# Mutating an antibody Fv against bacterial small ribosomal subunit protein bS18

Target sequence: MDTVRIADNRTRGRRKCYFCQNPAIKITYKDPLRLKRYLTPRGKIVSRFKTRVCSRHQKLLTTAIKKARILAILPFVNREL

Starting Fv, numbered sequentially along each chain: VH: QVQLQQSDAELVKPGASVKISCKASGYTYTNYVIHWVKQKPEQGLEWIGYIIPSNGETKYNEKFKGKATLTADKSSSTAYMQLNSLTSEDSAVYFCKMNPKTYWGQGTTLTVSS VL: DIVMTQSQKFMSTSLGNRVSVTCKASQNVSYAVAWFQQKPGQSPKTLIYSVTKRKSGVPDRFTGSGSGTDFTLTINNVQSEDLAEYFCQQYLDEPETFGGGTKLEIK

The two are predicted to dock like this:
Amino acid sequence: MDTVRIADNRTRGRRKCYFCQNPAIKITYKDPLRLKRYLTPRGKIVSRFKTRVCSRHQKLLTTAIKKARILAILPFVNREL
Amino acid sequence: QVQLQQSDAELVKPGASVKISCKASGYTYTNYVIHWVKQKPEQGLEWIGYIIPSNGETKYNEKFKGKATLTADKSSSTAYMQLNSLTSEDSAVYFCKMNPKTYWGQGTTLTVSS
Amino acid sequence: DIVMTQSQKFMSTSLGNRVSVTCKASQNVSYAVAWFQQKPGQSPKTLIYSVTKRKSGVPDRFTGSGSGTDFTLTINNVQSEDLAEYFCQQYLDEPETFGGGTKLEIK
């Protein structure tokens, strides 16, 4: 039995990506609270299909998250420093 | 297990340059950053900048641009800080520090004397 | 630059007491605040990161708290080996900056 609900993406001329709809919002390693929204509880980067973020913005998120981790602003996979 | 070993203390003349090393060992991460921090006697800590050895990316405190140059040799797991045009104001203990695992080197004392 | 201010440069206490070292940031630094202990002639030692998280091997009598711009390191049941200088640091924005330090004396 399928217990997962996948919403259909409808095209009304424009994209459904949150960042495409909000271009003034910058994806930066200096905003850990925003980046944290795109991590699982264990700290893994969430698939773009679950967050509905386009591939361009997903790449920017991944880059920002990786930098935040090496600067210790975000943890790797909820591991203790 | 993780150890940051810095080069020995230096006594140098004004106007000279010095290159301080920071060798990482006992380390299991493939991606990390090395920060450099200055501490003068009876004073606080000043952040100089960082280098990401895997890609050579650096960031500098504006106060140290032109004074400090950060490099790394990935094959030897060693980061370097070169200090140029030394003056007595550069006399300090210099630390390297690793992130995300927070480890500090033992410090390198630099004395610039006429 | 983000200024980290430790208003008390010196603190004196007795063994077993509770002391609190404070640190104020000039702007919001999210959770990117650390506390260091430094004994004379030694390199700094990390006690607390992410405001409240104790680094492995640090006794549980060290606790961190705070939010926004106001942060506190609390040392419960002060021991003789706690004679040291304590620094806060923000590492959210470059240049990373440290507080001026608080020297703890044990009388």

All structures and binding outcomes here are computer predictions, not measurements.

## Heavy-chain Y50→A

Heavy-chain Y50, in CDR-H2, hydrogen-bonded to target K67 and rested against L71. Alanine was strongly disfavored by the calculation, so the starting design remained the reference, the best design so far. The candidate had no reliable binding pose, probably because a methyl group could replace neither the ring nor its hydroxyl.

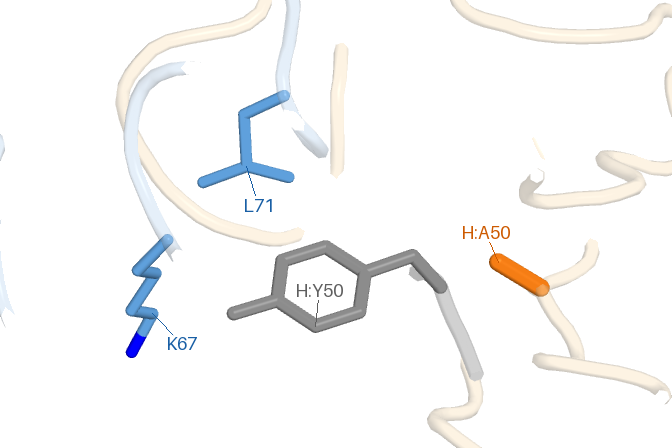
Heavy-chain Y50→A beside target K67 and L71, with the old side chain gray, the new one orange and the target blue. The close-ups each come from a single predicted structure, whose polar contacts are dashed; only those that persist from model to model count as bonds in the text.

## Light-chain E96→H

Light-chain E96, in CDR-L3, had no consistent contact with the target. Histidine came out ahead in the prediction, and this candidate became the reference. H96 made no lasting contact either, and light-chain L92 lost its contact with target P32, so the contacts left the gain unexplained.

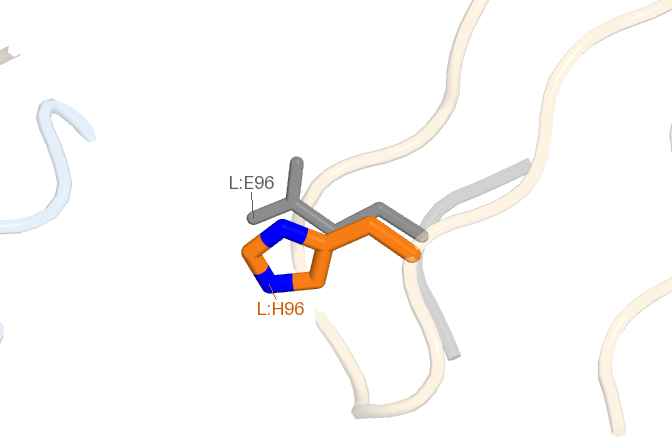
Light-chain E96→H, with no target residue near enough to draw.

## Light-chain S30→A

Light-chain S30, in CDR-L1, lay against target P32. Predicted binding hardly moved with alanine, and the reference stayed. A30 kept that contact, suggesting the hydroxyl was dispensable.

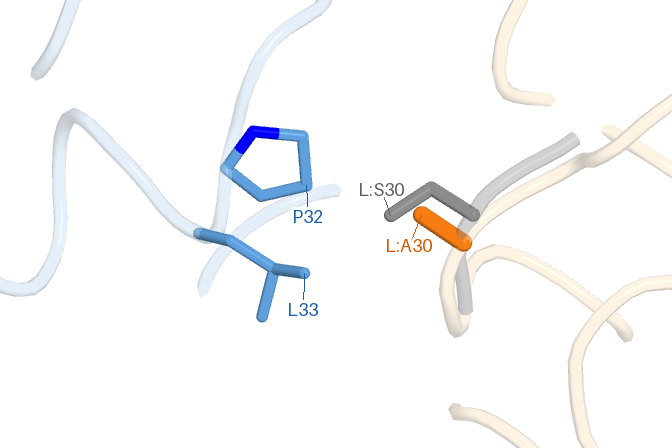
Light-chain S30→A near target P32 and L33.

## Heavy-chain Y29→E + N31→H + V33→H + light-chain E94→P

In CDR-H1, heavy-chain Y29 and N31 grazed target F76 and I70, respectively, while V33 packed against L71. Light-chain E94, in CDR-L3, hydrogen-bonded to target Y29 and formed a salt bridge with K30.

The candidate fell far behind in the prediction and was dropped. No dependable pose emerged. Losing E94's charge or crowding L71 with histidine could have hurt, but no single mutation could be blamed.

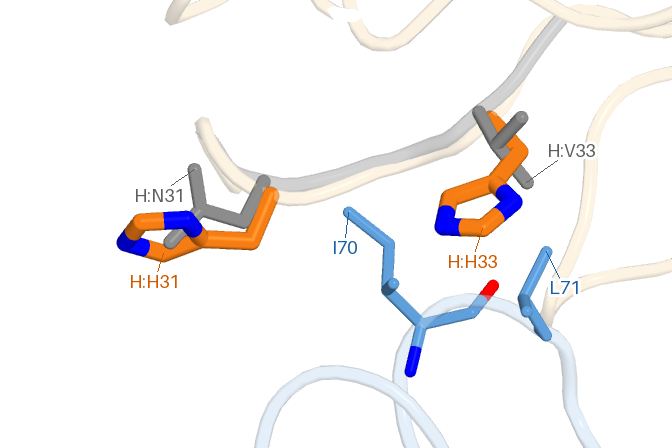
Heavy-chain V33→H and N31→H, overlaid on the reference pose near target I70 and L71.

## Light-chain Y31→H

Light-chain Y31, in CDR-L1, leaned on target L33. Histidine was computed to be about neutral and was not kept. The smaller ring had no stable contact, but light-chain L92 regained target P32, perhaps compensating.

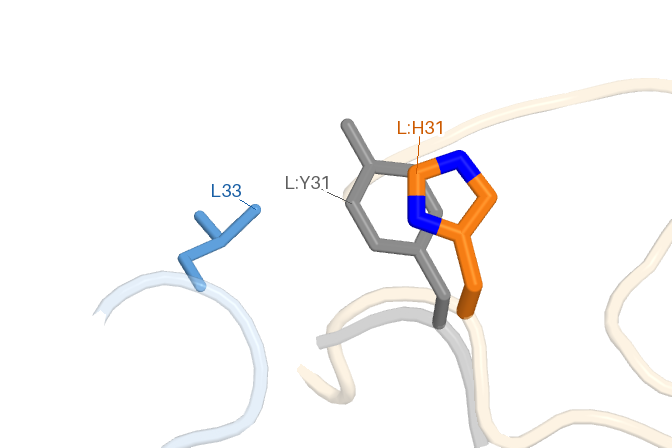
Light-chain Y31→H near target L33.

## Heavy-chain N31→G + P100→I + light-chain Y91→M + E94→W

Heavy-chain N31 brushed target I70, and P100, in CDR-H3, packed against it. In CDR-L3, light-chain Y91 covered target A72 and I73, while E94 held target Y29 and K30.

The predicted effect was strongly negative, and the reference stood. The candidate had no trustworthy pose. It had given up a rigid proline, a well-seated ring and a salt bridge together, and any of these might have mattered.

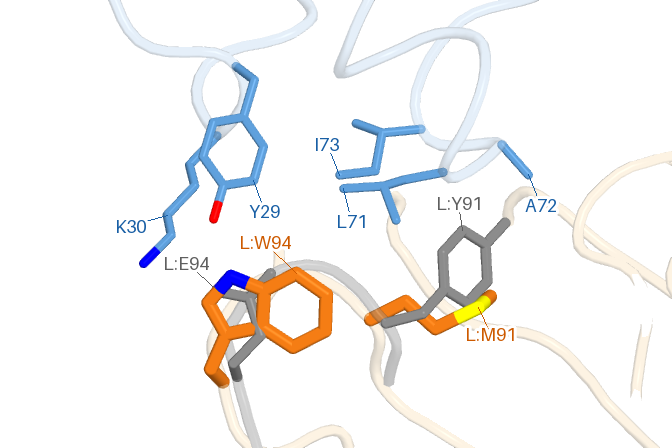
Light-chain E94→W and Y91→M, overlaid on the reference pose near target Y29, K30, L71, A72 and I73.

## Light-chain L92→A

Light-chain L92, in CDR-L3, packed against target K30. The alanine candidate was predicted to bind far worse and was discarded. Its position on the target became uncertain. Lysine has a long hydrocarbon stem, which leucine probably covered in a way alanine could not.

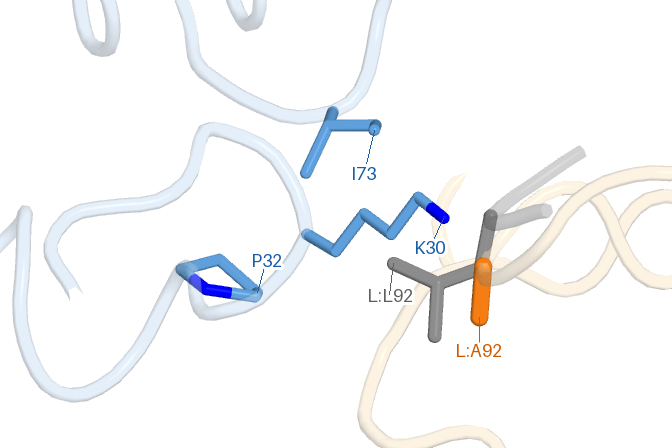
Light-chain L92→A near target K30, P32 and I73.

## Heavy-chain Y29→N + Y50→V + light-chain Y91→H + E94→D

Heavy-chain Y29 skimmed target F76, and Y50 rested on L71. Light-chain Y91 sat against target A72 and I73, and E94 engaged target Y29 and K30.

The calculation heavily disfavored this set, leaving the reference in place. No convincing pose was found. Smaller replacements for the tyrosines may have uncovered nonpolar surface, and aspartate has less reach than glutamate, but these effects could not be separated.

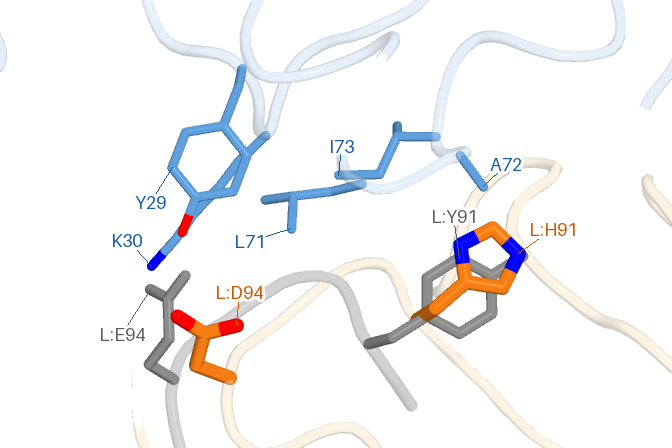
Light-chain Y91→H and E94→D near target Y29, K30, L71, A72 and I73.

## Light-chain A32→V

Light-chain A32, in CDR-L1, made no sustained contact with the target. Valine was computed to be favorable and joined the reference. V32 reached target I73, while light-chain Y31 gained a contact with K36 and L92 recovered P32. The two extra methyl groups likely filled a gap beside the nonpolar isoleucine.

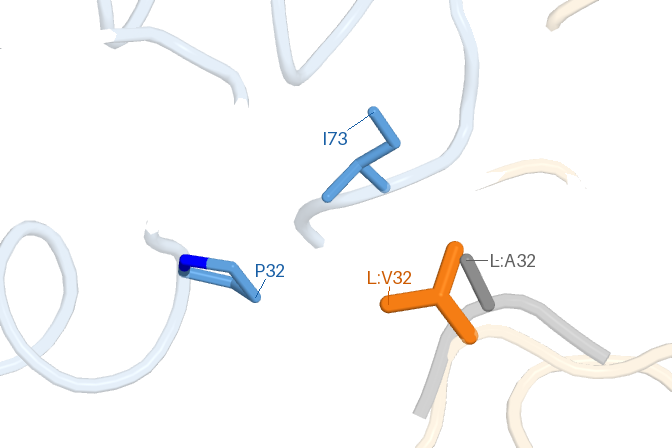
Light-chain A32→V near target P32 and I73.

## Light-chain Y91→Q

Light-chain Y91 still packed against target A72 and I73. Glutamine came out behind in the prediction and was rejected. Q91 only grazed those residues, and packing was also lost between light-chain Y31 and target K36, and between light-chain E94 and target Y29. A flexible, polar amide apparently suited this nonpolar patch less than a broad ring did.

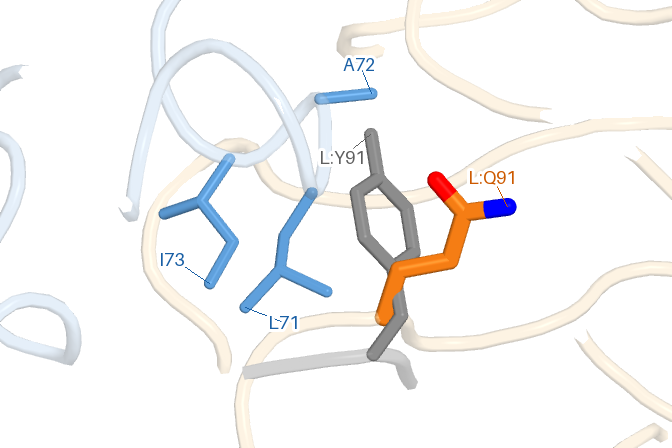
Light-chain Y91→Q near target L71, A72 and I73.

## Heavy-chain K101→T

Heavy-chain K101, in CDR-H3, made glancing contact with target L81. Threonine left predicted binding essentially level, so lysine stayed. T101 had no regular contact. Light-chain L92 gained target I73, while heavy-chain Y50 lost its hydrogen bond to K67 and P100 its packing against I70. These shifts may have balanced out.

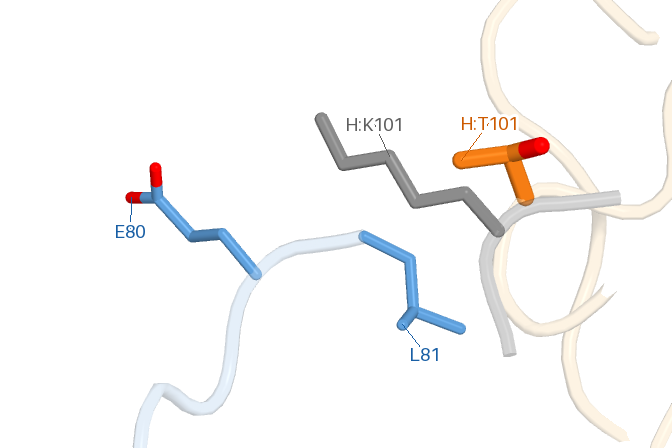
Heavy-chain K101→T near target E80 and L81.

## Heavy-chain N99→T

Heavy-chain N99, in CDR-H3, lay against target A72. The predicted effect of threonine was positive, making this candidate the reference. T99 hydrogen-bonded to the backbone of target I70, and heavy-chain P100 picked up A72. The short, branched side chain probably placed a hydroxyl at the right distance while leaving room for the proline.

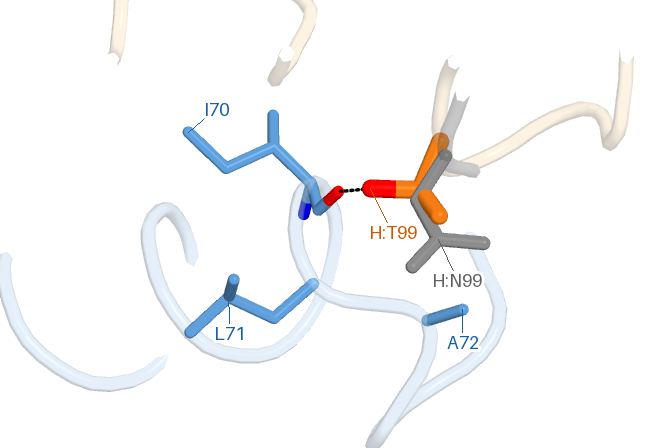
Heavy-chain N99→T near target I70, L71 and A72.

## Light-chain K55→H

Light-chain K55, in CDR-L2, lightly touched target L81. The calculation was largely indifferent to histidine, which was not adopted. H55 lost that contact, and heavy-chain Y29 settled against target F76. Both contacts looked peripheral.

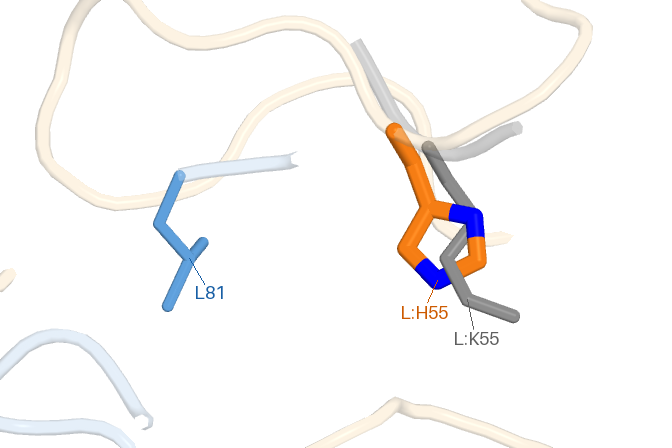
Light-chain K55→H near target L81.

## Heavy-chain P53→M + S54→T + light-chain S30→A + V51→A

Light-chain S30 now grazed target L33. Heavy-chain P53 and S54, in CDR-H2, and light-chain V51, in CDR-L2, had no persistent target contacts.

This candidate was predicted to bind better, and all four mutations entered the reference. A30 packed against L33, while the other three still made no steady contact. Since S30→A alone had been neutral earlier, that packing did not clearly account for the gain.

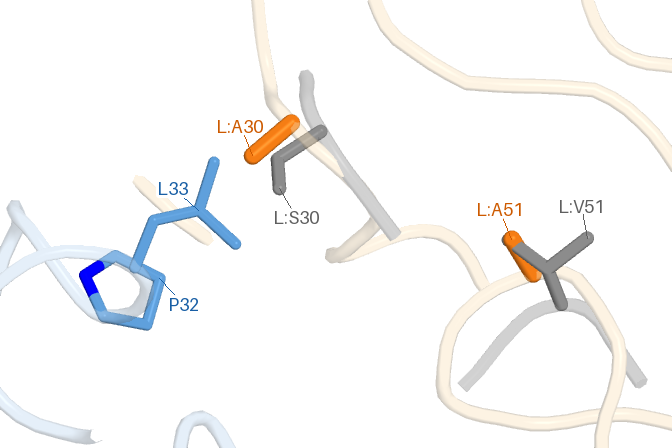
Light-chain S30→A and V51→A near target P32 and L33.

## Heavy-chain I52→K

Heavy-chain I52, in CDR-H2, packed against target I70. Lysine was computed to be unfavorable, and isoleucine was retained. K52 still touched I70, so the likely cost was chemical: it brought a positive charge to a nonpolar spot on an already basic target.

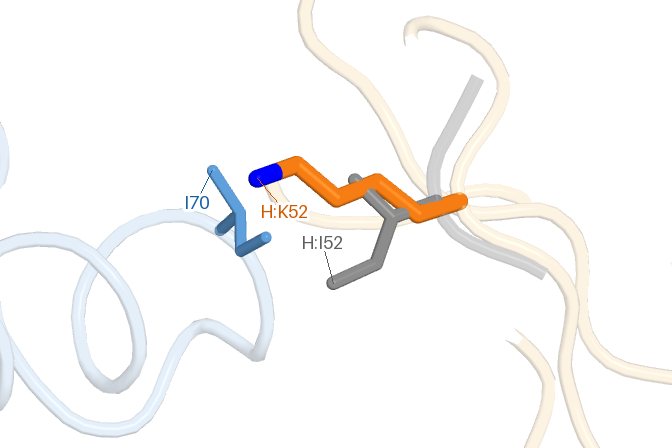
Heavy-chain I52→K beside target I70.

## Light-chain A30→S

Light-chain A30 rested against target L33. Restoring serine made little difference to the prediction, and the reference kept alanine. S30 just brushed target P32 and L33. Either small residue seemed acceptable, implying that the earlier four-mutation gain owed little to this position.

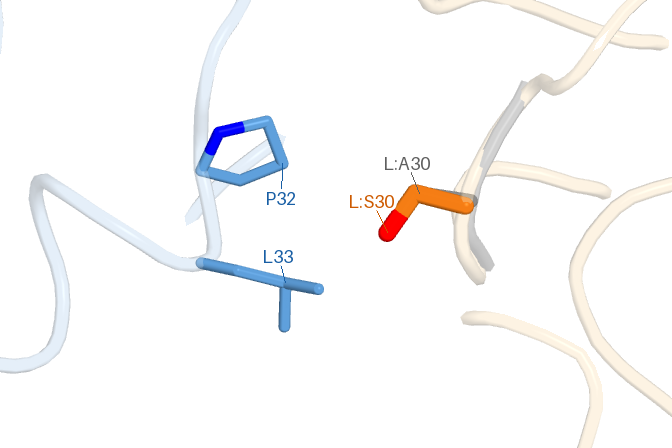
Light-chain A30→S near target P32 and L33.

## Heavy-chain Y29→R

Heavy-chain Y29 had no consistent target contact in this reference. Arginine came out roughly even in the prediction and was not carried forward. R29 packed against target F76, but a contact at this edge apparently added little.

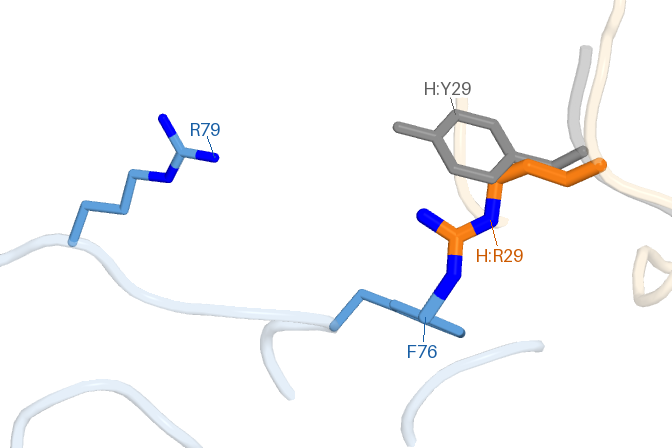
Heavy-chain Y29→R near target F76 and R79.

## Light-chain S56→R

Light-chain S56, in CDR-L2, formed no stable target contact. Arginine was neither favored nor disfavored by the calculation, and the reference stood. R56 only skimmed target E80 and L81, with no salt bridge despite the opposite charge on E80.

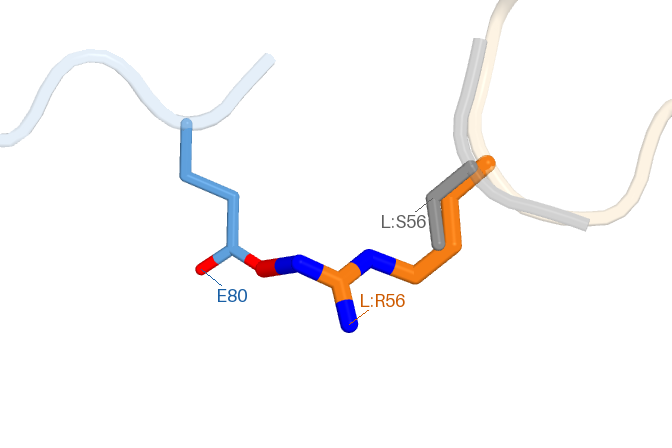
Light-chain S56→R near target E80.

## The best design and what bS18 wants

The best design carried heavy-chain P53→M + S54→T + N99→T and light-chain S30→A + A32→V + V51→A + E96→H. It was predicted to bind far better than the starting Fv, with a confidently modelled interface.

Final sequence: VH: QVQLQQSDAELVKPGASVKISCKASGYTYTNYVIHWVKQKPEQGLEWIGYIIMTNGETKYNEKFKGKATLTADKSSSTAYMQLNSLTSEDSAVYFCKMTPKTYWGQGTTLTVSS VL: DIVMTQSQKFMSTSLGNRVSVTCKASQNVAYVVAWFQQKPGQSPKTLIYSATKRKSGVPDRFTGSGSGTDFTLTINNVQSEDLAEYFCQQYLDEPHTFGGGTKLEIK

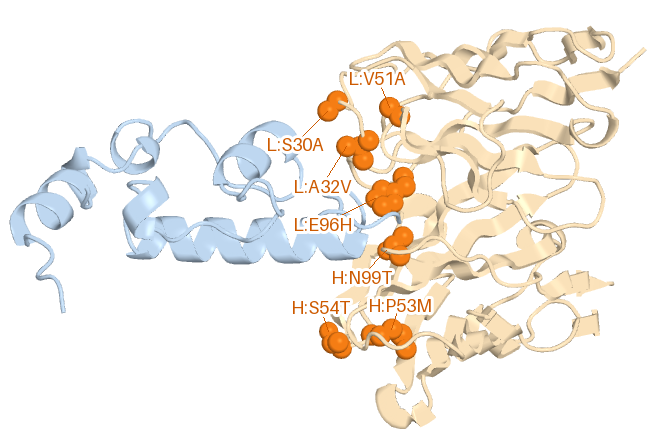
The final complex, with the target pale blue, the binder pale orange and the mutated side chains as orange spheres.

The predictions favor close, mostly nonpolar coverage of target I70 through I73. Heavy-chain V33, I52 and P100 met I70, and heavy-chain V33 and Y50 met L71. Light-chain Y91 covered A72 and I73, with light-chain V32 also against I73. Single mutations support tyrosine at heavy-chain 50 and light-chain 91, and branched hydrophobic residues at heavy-chain 52 and light-chain 32. They also favor threonine at heavy-chain 99, whose hydroxyl could reach the I70 backbone.

Around that core, the modelled interface paired acids with target lysines: heavy-chain E57 with K67, and light-chain D93 and E94 with K30, though none was tested alone. Light-chain L92 supplied important bulk against K30. Light-chain H96 was favored without an evident contact, while the edge near target F76, E80 and L81 responded little to the mutations tried.

The predictions argue against trimming heavy-chain Y50 or light-chain L92 to alanine, replacing light-chain Y91 with a polar amide, putting lysine against target I70, or changing several core contacts at once.